Side-chain changes in a thioredoxin minibinder

The target is thioredoxin from a Deltaproteobacteria bacterium.

Target sequence: MSSNTLSFRCPSCGRINRVAPDRLDQSPTCGACHARLDVSGAPVHLDDDELERLVSRSPVPVLVDFYADWCGPCRMLAPTLEELGRRYAGRLIIAKVDTDRHPRTAQQLGVRGIPALYLYDGGRVVDQRTGVQSLAALEQMVRGRLAA

Starting binder, 93 residues: PARVRLVSVDESGGVIVYRLIVETRNAVFEFEIRQFPDGRFAVSIYRARRDGEEPVLGIMFAEEGLREYAEEVSDEDLREAIRAVLRVVERLR

Structure prediction before any mutation:
């Protein structure tokens, strides 16, 4: 287990911050811009450029949900992603990209059906799922990519 | 052959949503067709029931993507259901 730190994206500037587990309850702030960090593991909503920067720089896996607001199945998946994020806060980043507003990455990946889930590790796509997934299926998808 | 049954039609914000039950030889599917004001269609597949099993699909496609997906699907009942729904889309056009 390298460094025994957790990683959180700053909501203001996007910098990835490493926080020791015993400092989570001390209201940690971003080292670059001093904004308060969200350590809950809640999904972050990104545009295409923000997504590209995140997946290329993240020291932890990034699970990306390509969705649209009018997509019924996408709404069914949302609470499961919230729970997954809570369980693996700091060891996994969950990103959501609205494909109606930000279509570039989904088009480049050839996304046809939504919700579409792409798991990035080390800047590369290492797994993909389409459609609603159970929490157990999502945990299986990320297993082996999470730092111990 | 697939049998299509219209369950409901709802409208909100200019989008018409047709809810369908599609029965094939070995399965029953729930579909939704969304018809947008600009003439586009999107199709959702929510779940299927077959022989004591009820898998959850939960996928939505734009019409063109669904036509492509139908050619890749190995499940004969699902392919038949998708093709039947696409025929409904053509009639709505």
């Amino acid at each position: 287990m390298s460094s025994n730190t957790l990683s959180f994206r700053c909501p203001s500037c996007g910098r990835i911050n490493r926080v020791a587990p015993d400092r989570l309850d001390q209201s940690p702030t971003c080292g670059a811009c001093h904004a308060r960090l969200d350590v809950s593991g809640a999904p972050v909503h990104l545009d295409d450029d923000e997504l590209e920067r995140l997946v290329s720089r993240s020291p932890v896996p990034v699970l990306v949900d390509f969705y649209a607001d009018w997509c019924g199945p996408c709404r069914m998946l949302a609470p499961t992603l919230e729970e997954l994020g809570r369980r693996y806060a700091g060891r996994l980043i969950i990103a959501k990209v609205d494909t109606d507003r930000h279509p570039r990455t989904a088009q480049q990946l050839g996304v046809r059906g939504i919700p579409a889930l792409y798991l990035y590790d080390g800047g590369r796509v290492v797994d993909q799922r389409t459609g609603v997934q159970s929490l157990a299926a999502l945990e299986q998808m990320v297993r082996g990519r999470l730092a111990a | 052959p697939a049998r299509v049954r219209l369950v409901s039609v709802d409208e909100s914000g200019g989008v018409i949503v047709y809810r369908l039950i599609v029965e094939t030889r070995n399965a029953v599917f729930e579909f939704e067709i969304r018809q947008f004001p600009d003439g586009r269609f999107a199709v959702s597949i929510y779940r299927a029931r077959r022989d004591g099993e009820e898998p959850v699909l939960g996928i939505m496609f734009a019409e063109e993507g669904l036509r492509e997906y139908a050619e890749e699907v190995s499940d004969e009942d699902l392919r038949e259901a998708i093709r039947a729904v696409l025929r409904v889309v053509e009639r709505l056009r």

All structures and binding effects described here were computed, and none was measured.

1. Benchmarked against the starting design, the F36Y, Y69M, E72D variant ranked lower for predicted binding. On strand 3, the binder's Tyr36 kept phenylalanine's contact with target Trp70 and added a hydrogen bond to its backbone, but binder Arg34 lost its own bond there. In helix 1, Met69 only grazed target Arg112, as tyrosine had. Asp72 kept the salt bridge to that arginine, while binder Glu68 traded its bridge for a backbone hydrogen bond. That lost charge pair may have been the cost, and the starting design stayed.

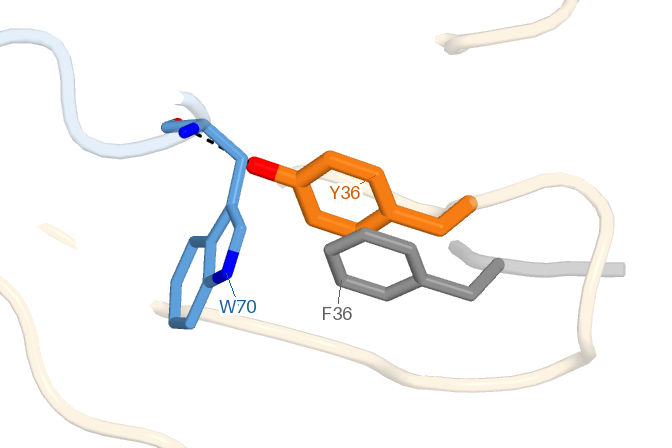
F36Y beside target Trp70, with the old side chain in gray, the new one in orange and target residues in blue. The close-ups each come from a single predicted structure, whose polar contacts are dashed; the description keeps to bonds found in a majority of the models.

2. With I16T and M60A, the binder was predicted to hold the target more tightly. Position 16, on strand 2, made no steady contact before or after. On strand 6, Met60 had lain against target Trp70, Cys71, Pro73 and Ile114. Alanine gave up the side-chain contact with Ile114 but kept the others, along with the backbone hydrogen bond to Ile114. A small residue may let this strand settle more comfortably, though I16T could also have contributed. This became the best design so far.

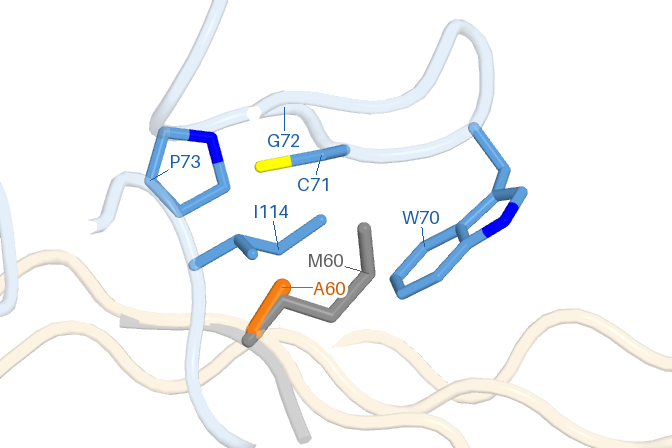
M60A with target Trp70, Cys71, Gly72, Pro73 and Ile114.

3. Applied to the best design so far, Y46H and E72I disfavored binding in the model. On strand 4, Tyr46 had covered Pro73 and Met76 in a target helix, whereas the smaller, more polar histidine reached only Pro73. Ile72 touched target Arg112 but could not replace glutamate's salt bridge. Binder Ala62 gained contact with target Trp70, while Arg34 stopped resting against it and Glu68 lost its packing with Arg112. Either change could explain the drop, and neither was kept.

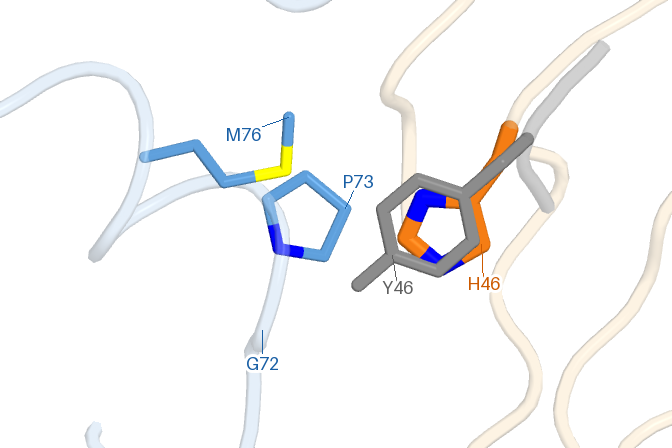
Y46H facing target Gly72, Pro73 and Met76.

4. For R34L with A62L, predicted binding went up. The binder's Arg34 had rested against target Trp70 with its positive charge near target Arg75, and leucine kept the contact without the like-charge pairing. On strand 6, Ala62 had hardly reached Trp70, while Leu62 sat against it. A broad indole ring suits nonpolar neighbors, so better coverage was a plausible reason, though the two changes were not separated. Both were carried forward.

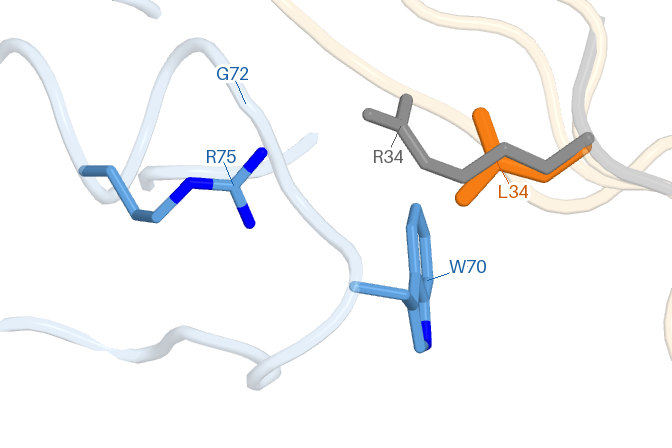
R34L near target Trp70, Gly72 and Arg75.

5. Following V15T and F36M, the binder was expected to bind about as tightly as the best design so far. Position 15, on strand 2, had no steady contact in either form. Met36 took over phenylalanine's place against target Trp70, and binder Arg40 gained a salt bridge to target Asp100. Methionine seemed an adequate substitute, but the new bridge brought no evident net gain. The changes were not adopted.

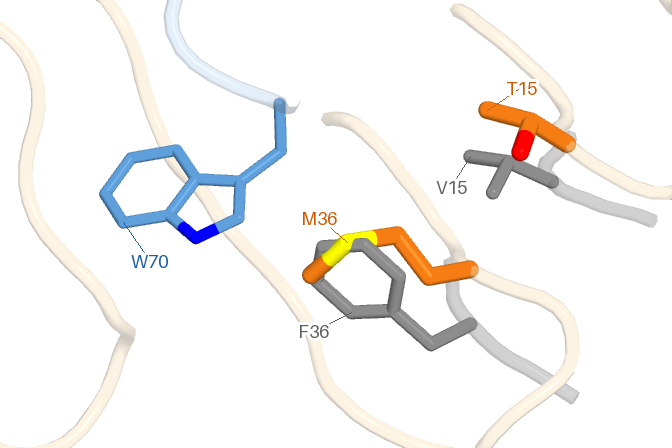
F36M and V15T, with target Trp70.

6. Against the best design so far, the A42L, I59W, E68L variant ranked far lower for predicted binding. Leu42, on strand 4, touched target Trp70 as alanine had. Trp59, on strand 6, kept isoleucine's contacts with target Gly113, Thr130 and Gly131 and added Ile114. Leu68 still lay against target Arg112 but lost the salt bridge. Meanwhile binder Leu34 came away from Trp70, and Ala60 from both Trp70 and Cys71, suggesting that the added bulk disturbed the fit. The variant was discarded.

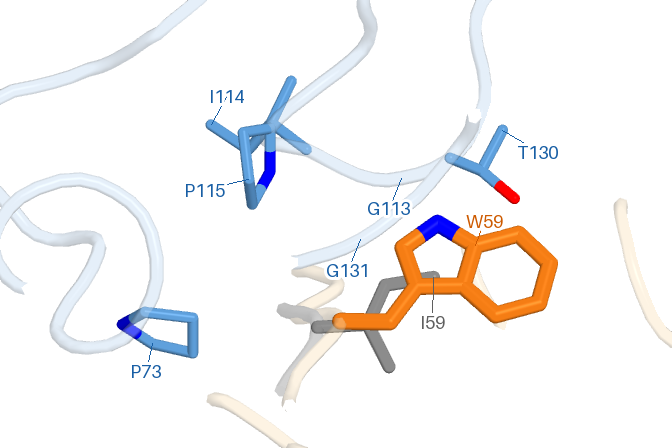
I59W among target Pro73, Gly113, Ile114, Pro115, Thr130 and Gly131.

7. With A42V, A60M and L62S, the binder appeared in the model to bind far less tightly. Val42 still met target Trp70, and Met60 made the same contacts as alanine, including the backbone bond to target Ile114. Ser62, however, left Trp70 and merely brushed target Arg112. Removing leucine's nonpolar cover was the most visible loss, though crowding at 42 or 60 may have added to it. None of these changes was kept.

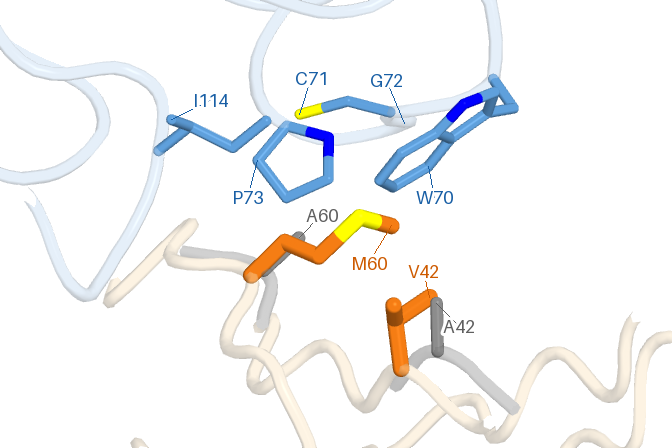
A60M and A42V with target Trp70, Cys71, Gly72, Pro73 and Ile114.

8. Applied together, F36A and E72R were predicted to disfavor binding. Ala36 was too short to keep phenylalanine's contact with target Trp70. Arg72 reversed the charge that had paired with target Arg112 and made no steady contact at all. The binder thus lost both ring packing and a salt bridge, in unknown proportions of importance, and the best design so far stood.

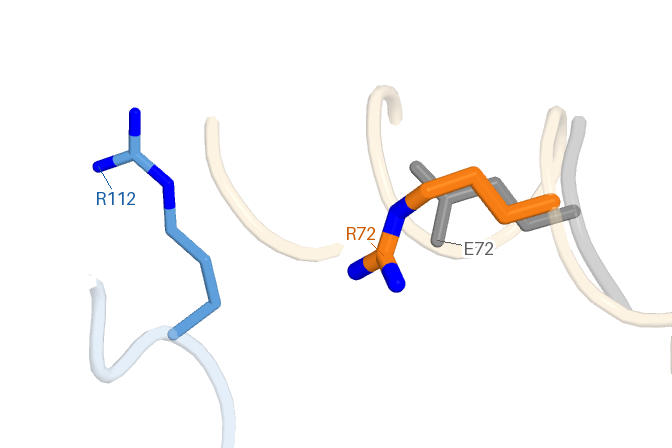
E72R and target Arg112.

9. For D51N with F61Y, predicted binding stayed about where it was. Binder position 51 lay in a loop, without steady target contact as either residue. On strand 6, Tyr61 rested along Arg112 and Gly113 in a target loop, just as phenylalanine had. The ring apparently did the work, with the hydroxyl finding no new partner. Neither change was carried forward.

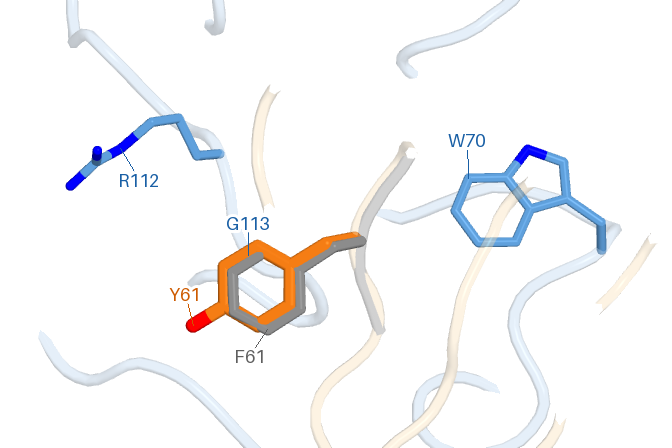
F61Y with target Trp70, Arg112 and Gly113.

10. Following F36M and F61Y, the expected binding was again about equal to that of the best design so far. Met36 stayed against target Trp70, Tyr61 stayed against target Arg112 and Gly113, and the salt bridge from binder Arg40 to target Asp100 reappeared. Its return with a different companion change pointed to Met36 as the cause. Both substitutions looked tolerated, but the design was left as it was.

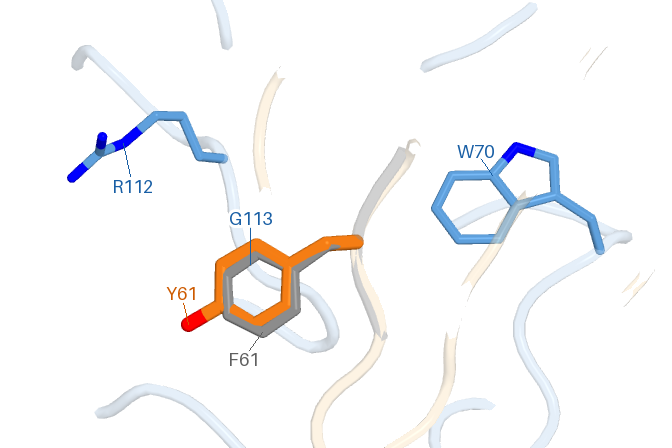
F61Y, from the variant that also carried F36M, with target Trp70, Arg112 and Gly113.

11. Benchmarked against the best design so far, the F29Y, Q35R variant ranked about equally for predicted binding. Both positions were on the binder's strand 3, and neither had steady target contact before or after. Although 35 falls between two residues that touched target Trp70, neighboring side chains on a strand point in opposite directions, which probably kept the new charge out of the way. The changes were not retained.

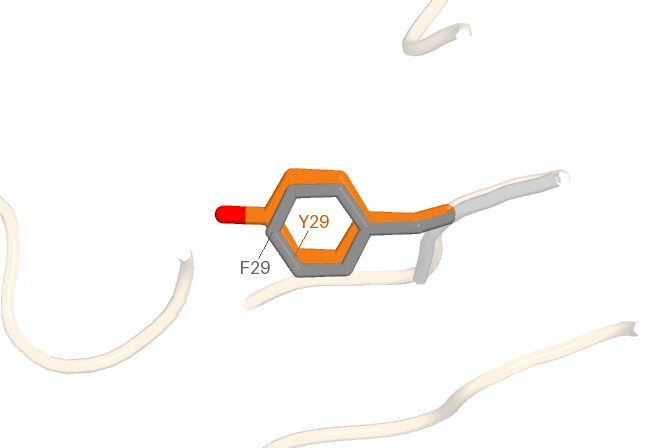
F29Y, with no target residue close enough to be drawn.

12. With I59P and A60Q, predicted binding was far weaker, and the model could not place the binder on the target with confidence. Ile59 had touched target Gly113, Thr130 and Gly131, while Ala60 had sat against Trp70, Cys71 and Pro73 and bonded to the backbone of Ile114. Proline lacks a backbone NH and fits poorly in strands, and glutamine would bring a long polar group to a largely nonpolar spot. Either might have disrupted strand 6, but no new contacts could be trusted. The variant was dropped.

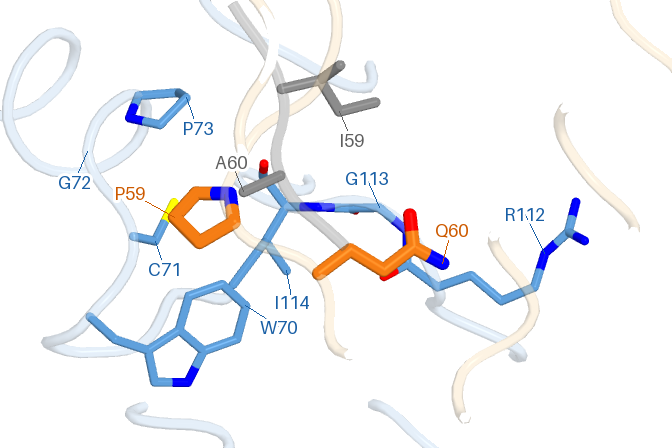
I59P and A60Q laid onto the earlier design's pose, with target Trp70, Cys71, Gly72, Pro73, Arg112, Gly113 and Ile114.

13. Applied to the best design so far, A42V, Y46H and E68R disfavored computed binding. Val42 kept contact with target Trp70, although binder Leu34 lost it. His46 again held target Pro73 but not Met76. Arg68 lay against target Arg112, replacing a salt bridge with two neighboring positive charges. A backbone hydrogen bond gained between binder Leu57 and target Val132 evidently did not compensate, and the changes were discarded.

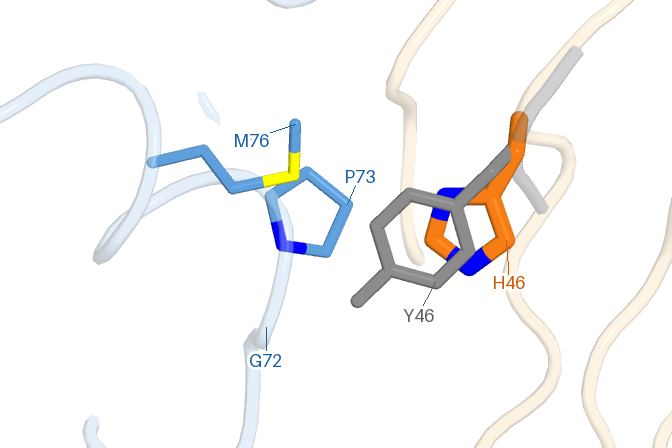
Y46H, from the variant with A42V and E68R, beside target Gly72, Pro73 and Met76.

14. For L34S with Y46F, predicted binding went down. Ser34 scarcely reached target Trp70, which leucine had covered. Phe46 kept tyrosine's contacts with target Pro73 and Met76 and also touched Gly72. The contacts made the shortened side chain at 34 the likelier culprit, though a role for the missing tyrosine hydroxyl could not be excluded. Neither change was kept.

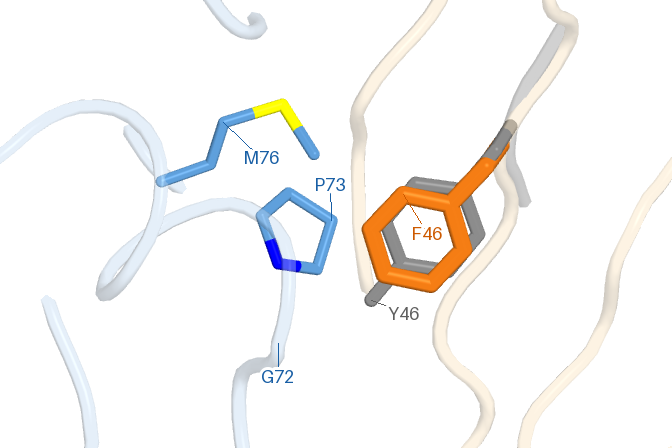
Y46F against target Gly72, Pro73 and Met76.

15. Following L34R, F36M and P55Y, the binder was expected to bind the target more tightly. Arg34 and Met36 both kept contact with target Trp70, though the restored arginine again sat near target Arg75. The bridge from binder Arg40 to target Asp100 returned. On strand 5, Pro55 had touched target Met76, whereas Tyr55 had no steady contact, and binder Ile59 lost target Gly131. These contacts did not readily explain the gain, since earlier F36M variants had formed the same bridge and only tied. All three changes entered the best design so far.

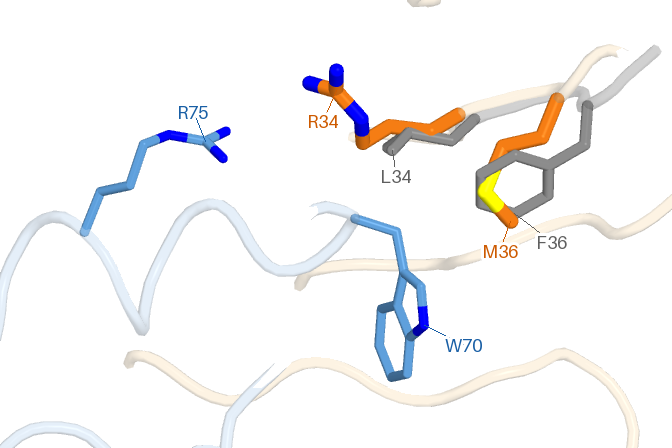
L34R and F36M with target Trp70 and Arg75.

16. Compared with this new best design, the A60L, E68D variant ranked lower for predicted binding. Leu60 kept alanine's contacts and added packing against target Ile114, but the shorter Asp68 lost the salt bridge and only skimmed target Arg112. Binder Leu57 gained a backbone bond to target Val132, and Arg34 moved away from target Arg75. However, binder Arg40 lost its bridge to Asp100 and Tyr46 lost Gly72. Bulk at 60 may have shifted the fit, and the right charge at 68 seemed insufficient without the reach. The variant was set aside.

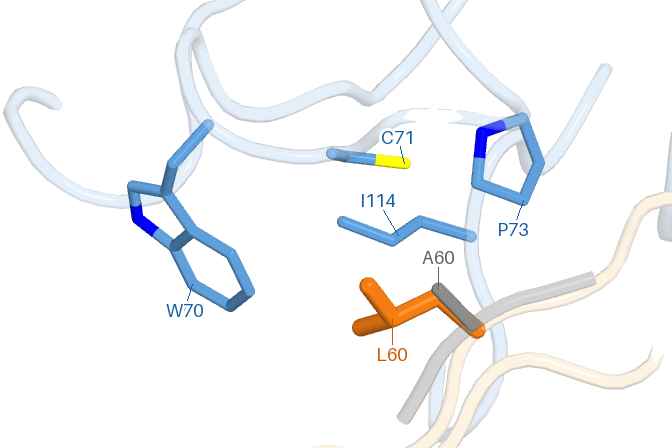
A60L among target Trp70, Cys71, Pro73 and Ile114.

17. With F61I, L62I and E68F, the binder was predicted to bind less tightly. Ile61 still touched target Arg112 and Gly113, and Ile62 still touched target Trp70. Phe68 lay against Arg112 but could form no salt bridge. That was the clearest loss, although the beta-branched isoleucines may also have fitted less snugly. The best design so far was unchanged.

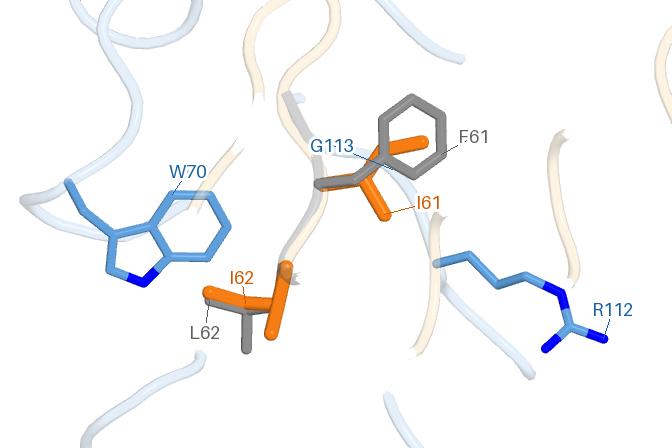
F61I and L62I with target Trp70, Arg112 and Gly113.

18. Applied together, A42F and I59F strongly disfavored binding in the model. Phe42 touched target Trp70, but binder Met36 lost that contact. Phe59 gave up isoleucine's hold on target Gly113 and Thr130 and met only Gly131. Binder Ala60 also left target Cys71, and Arg40 lost its bridge to Asp100. As in variant 6, enlarging both positions seemed to push neighboring residues off the target, and the changes were not kept.

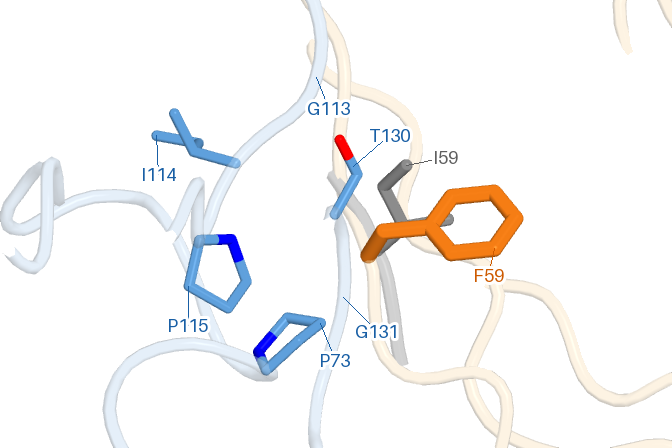
I59F with target Pro73, Gly113, Ile114, Pro115, Thr130 and Gly131.

The best design overall was variant 15, which differed from the start by I16T, F36M, P55Y, M60A and A62L. Its predicted binding was far better than the starting design's, and its interface was modelled with confidence.

Final sequence: PARVRLVSVDESGGVTVYRLIVETRNAVFEFEIRQMPDGRFAVSIYRARRDGEEYVLGIAFLEEGLREYAEEVSDEDLREAIRAVLRVVERLR

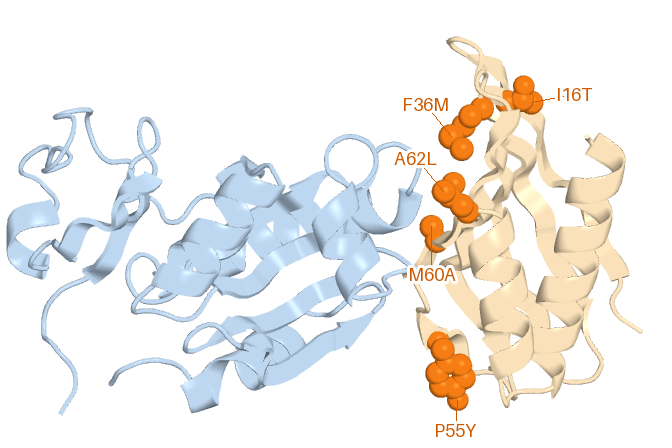
The whole final complex, with the target in pale blue, the binder in pale orange and side chains that differ from the start as orange spheres.

Because changes always came in groups, the preferences at individual positions remain inferences. The predictions favored surrounding target Trp70 with substantial side chains: leucine or arginine at binder position 34, methionine or phenylalanine at 36, and leucine at 62. They favored alanine at 42 and 60, where every variant introducing something larger did worse. Strand 6 was best left able to hydrogen bond, through the backbones of Gly58 and Ala60, to target Val132 and Ile114, with isoleucine at 59 and phenylalanine or tyrosine at 61. Target Pro73 was met by binder Ser44 and Tyr46, with the tyrosine also covering Gly72 and Met76. Target Arg112 was best served by glutamates at both 68 and 72, while the bridge from binder Arg40 to target Asp100 had no clear benefit by itself.

The predictions argued against stripping side chains away from Trp70, adding bulk at 42 or 60, placing proline or a large aromatic at 59, using histidine at 46, and shortening, neutralizing or reversing either glutamate facing Arg112.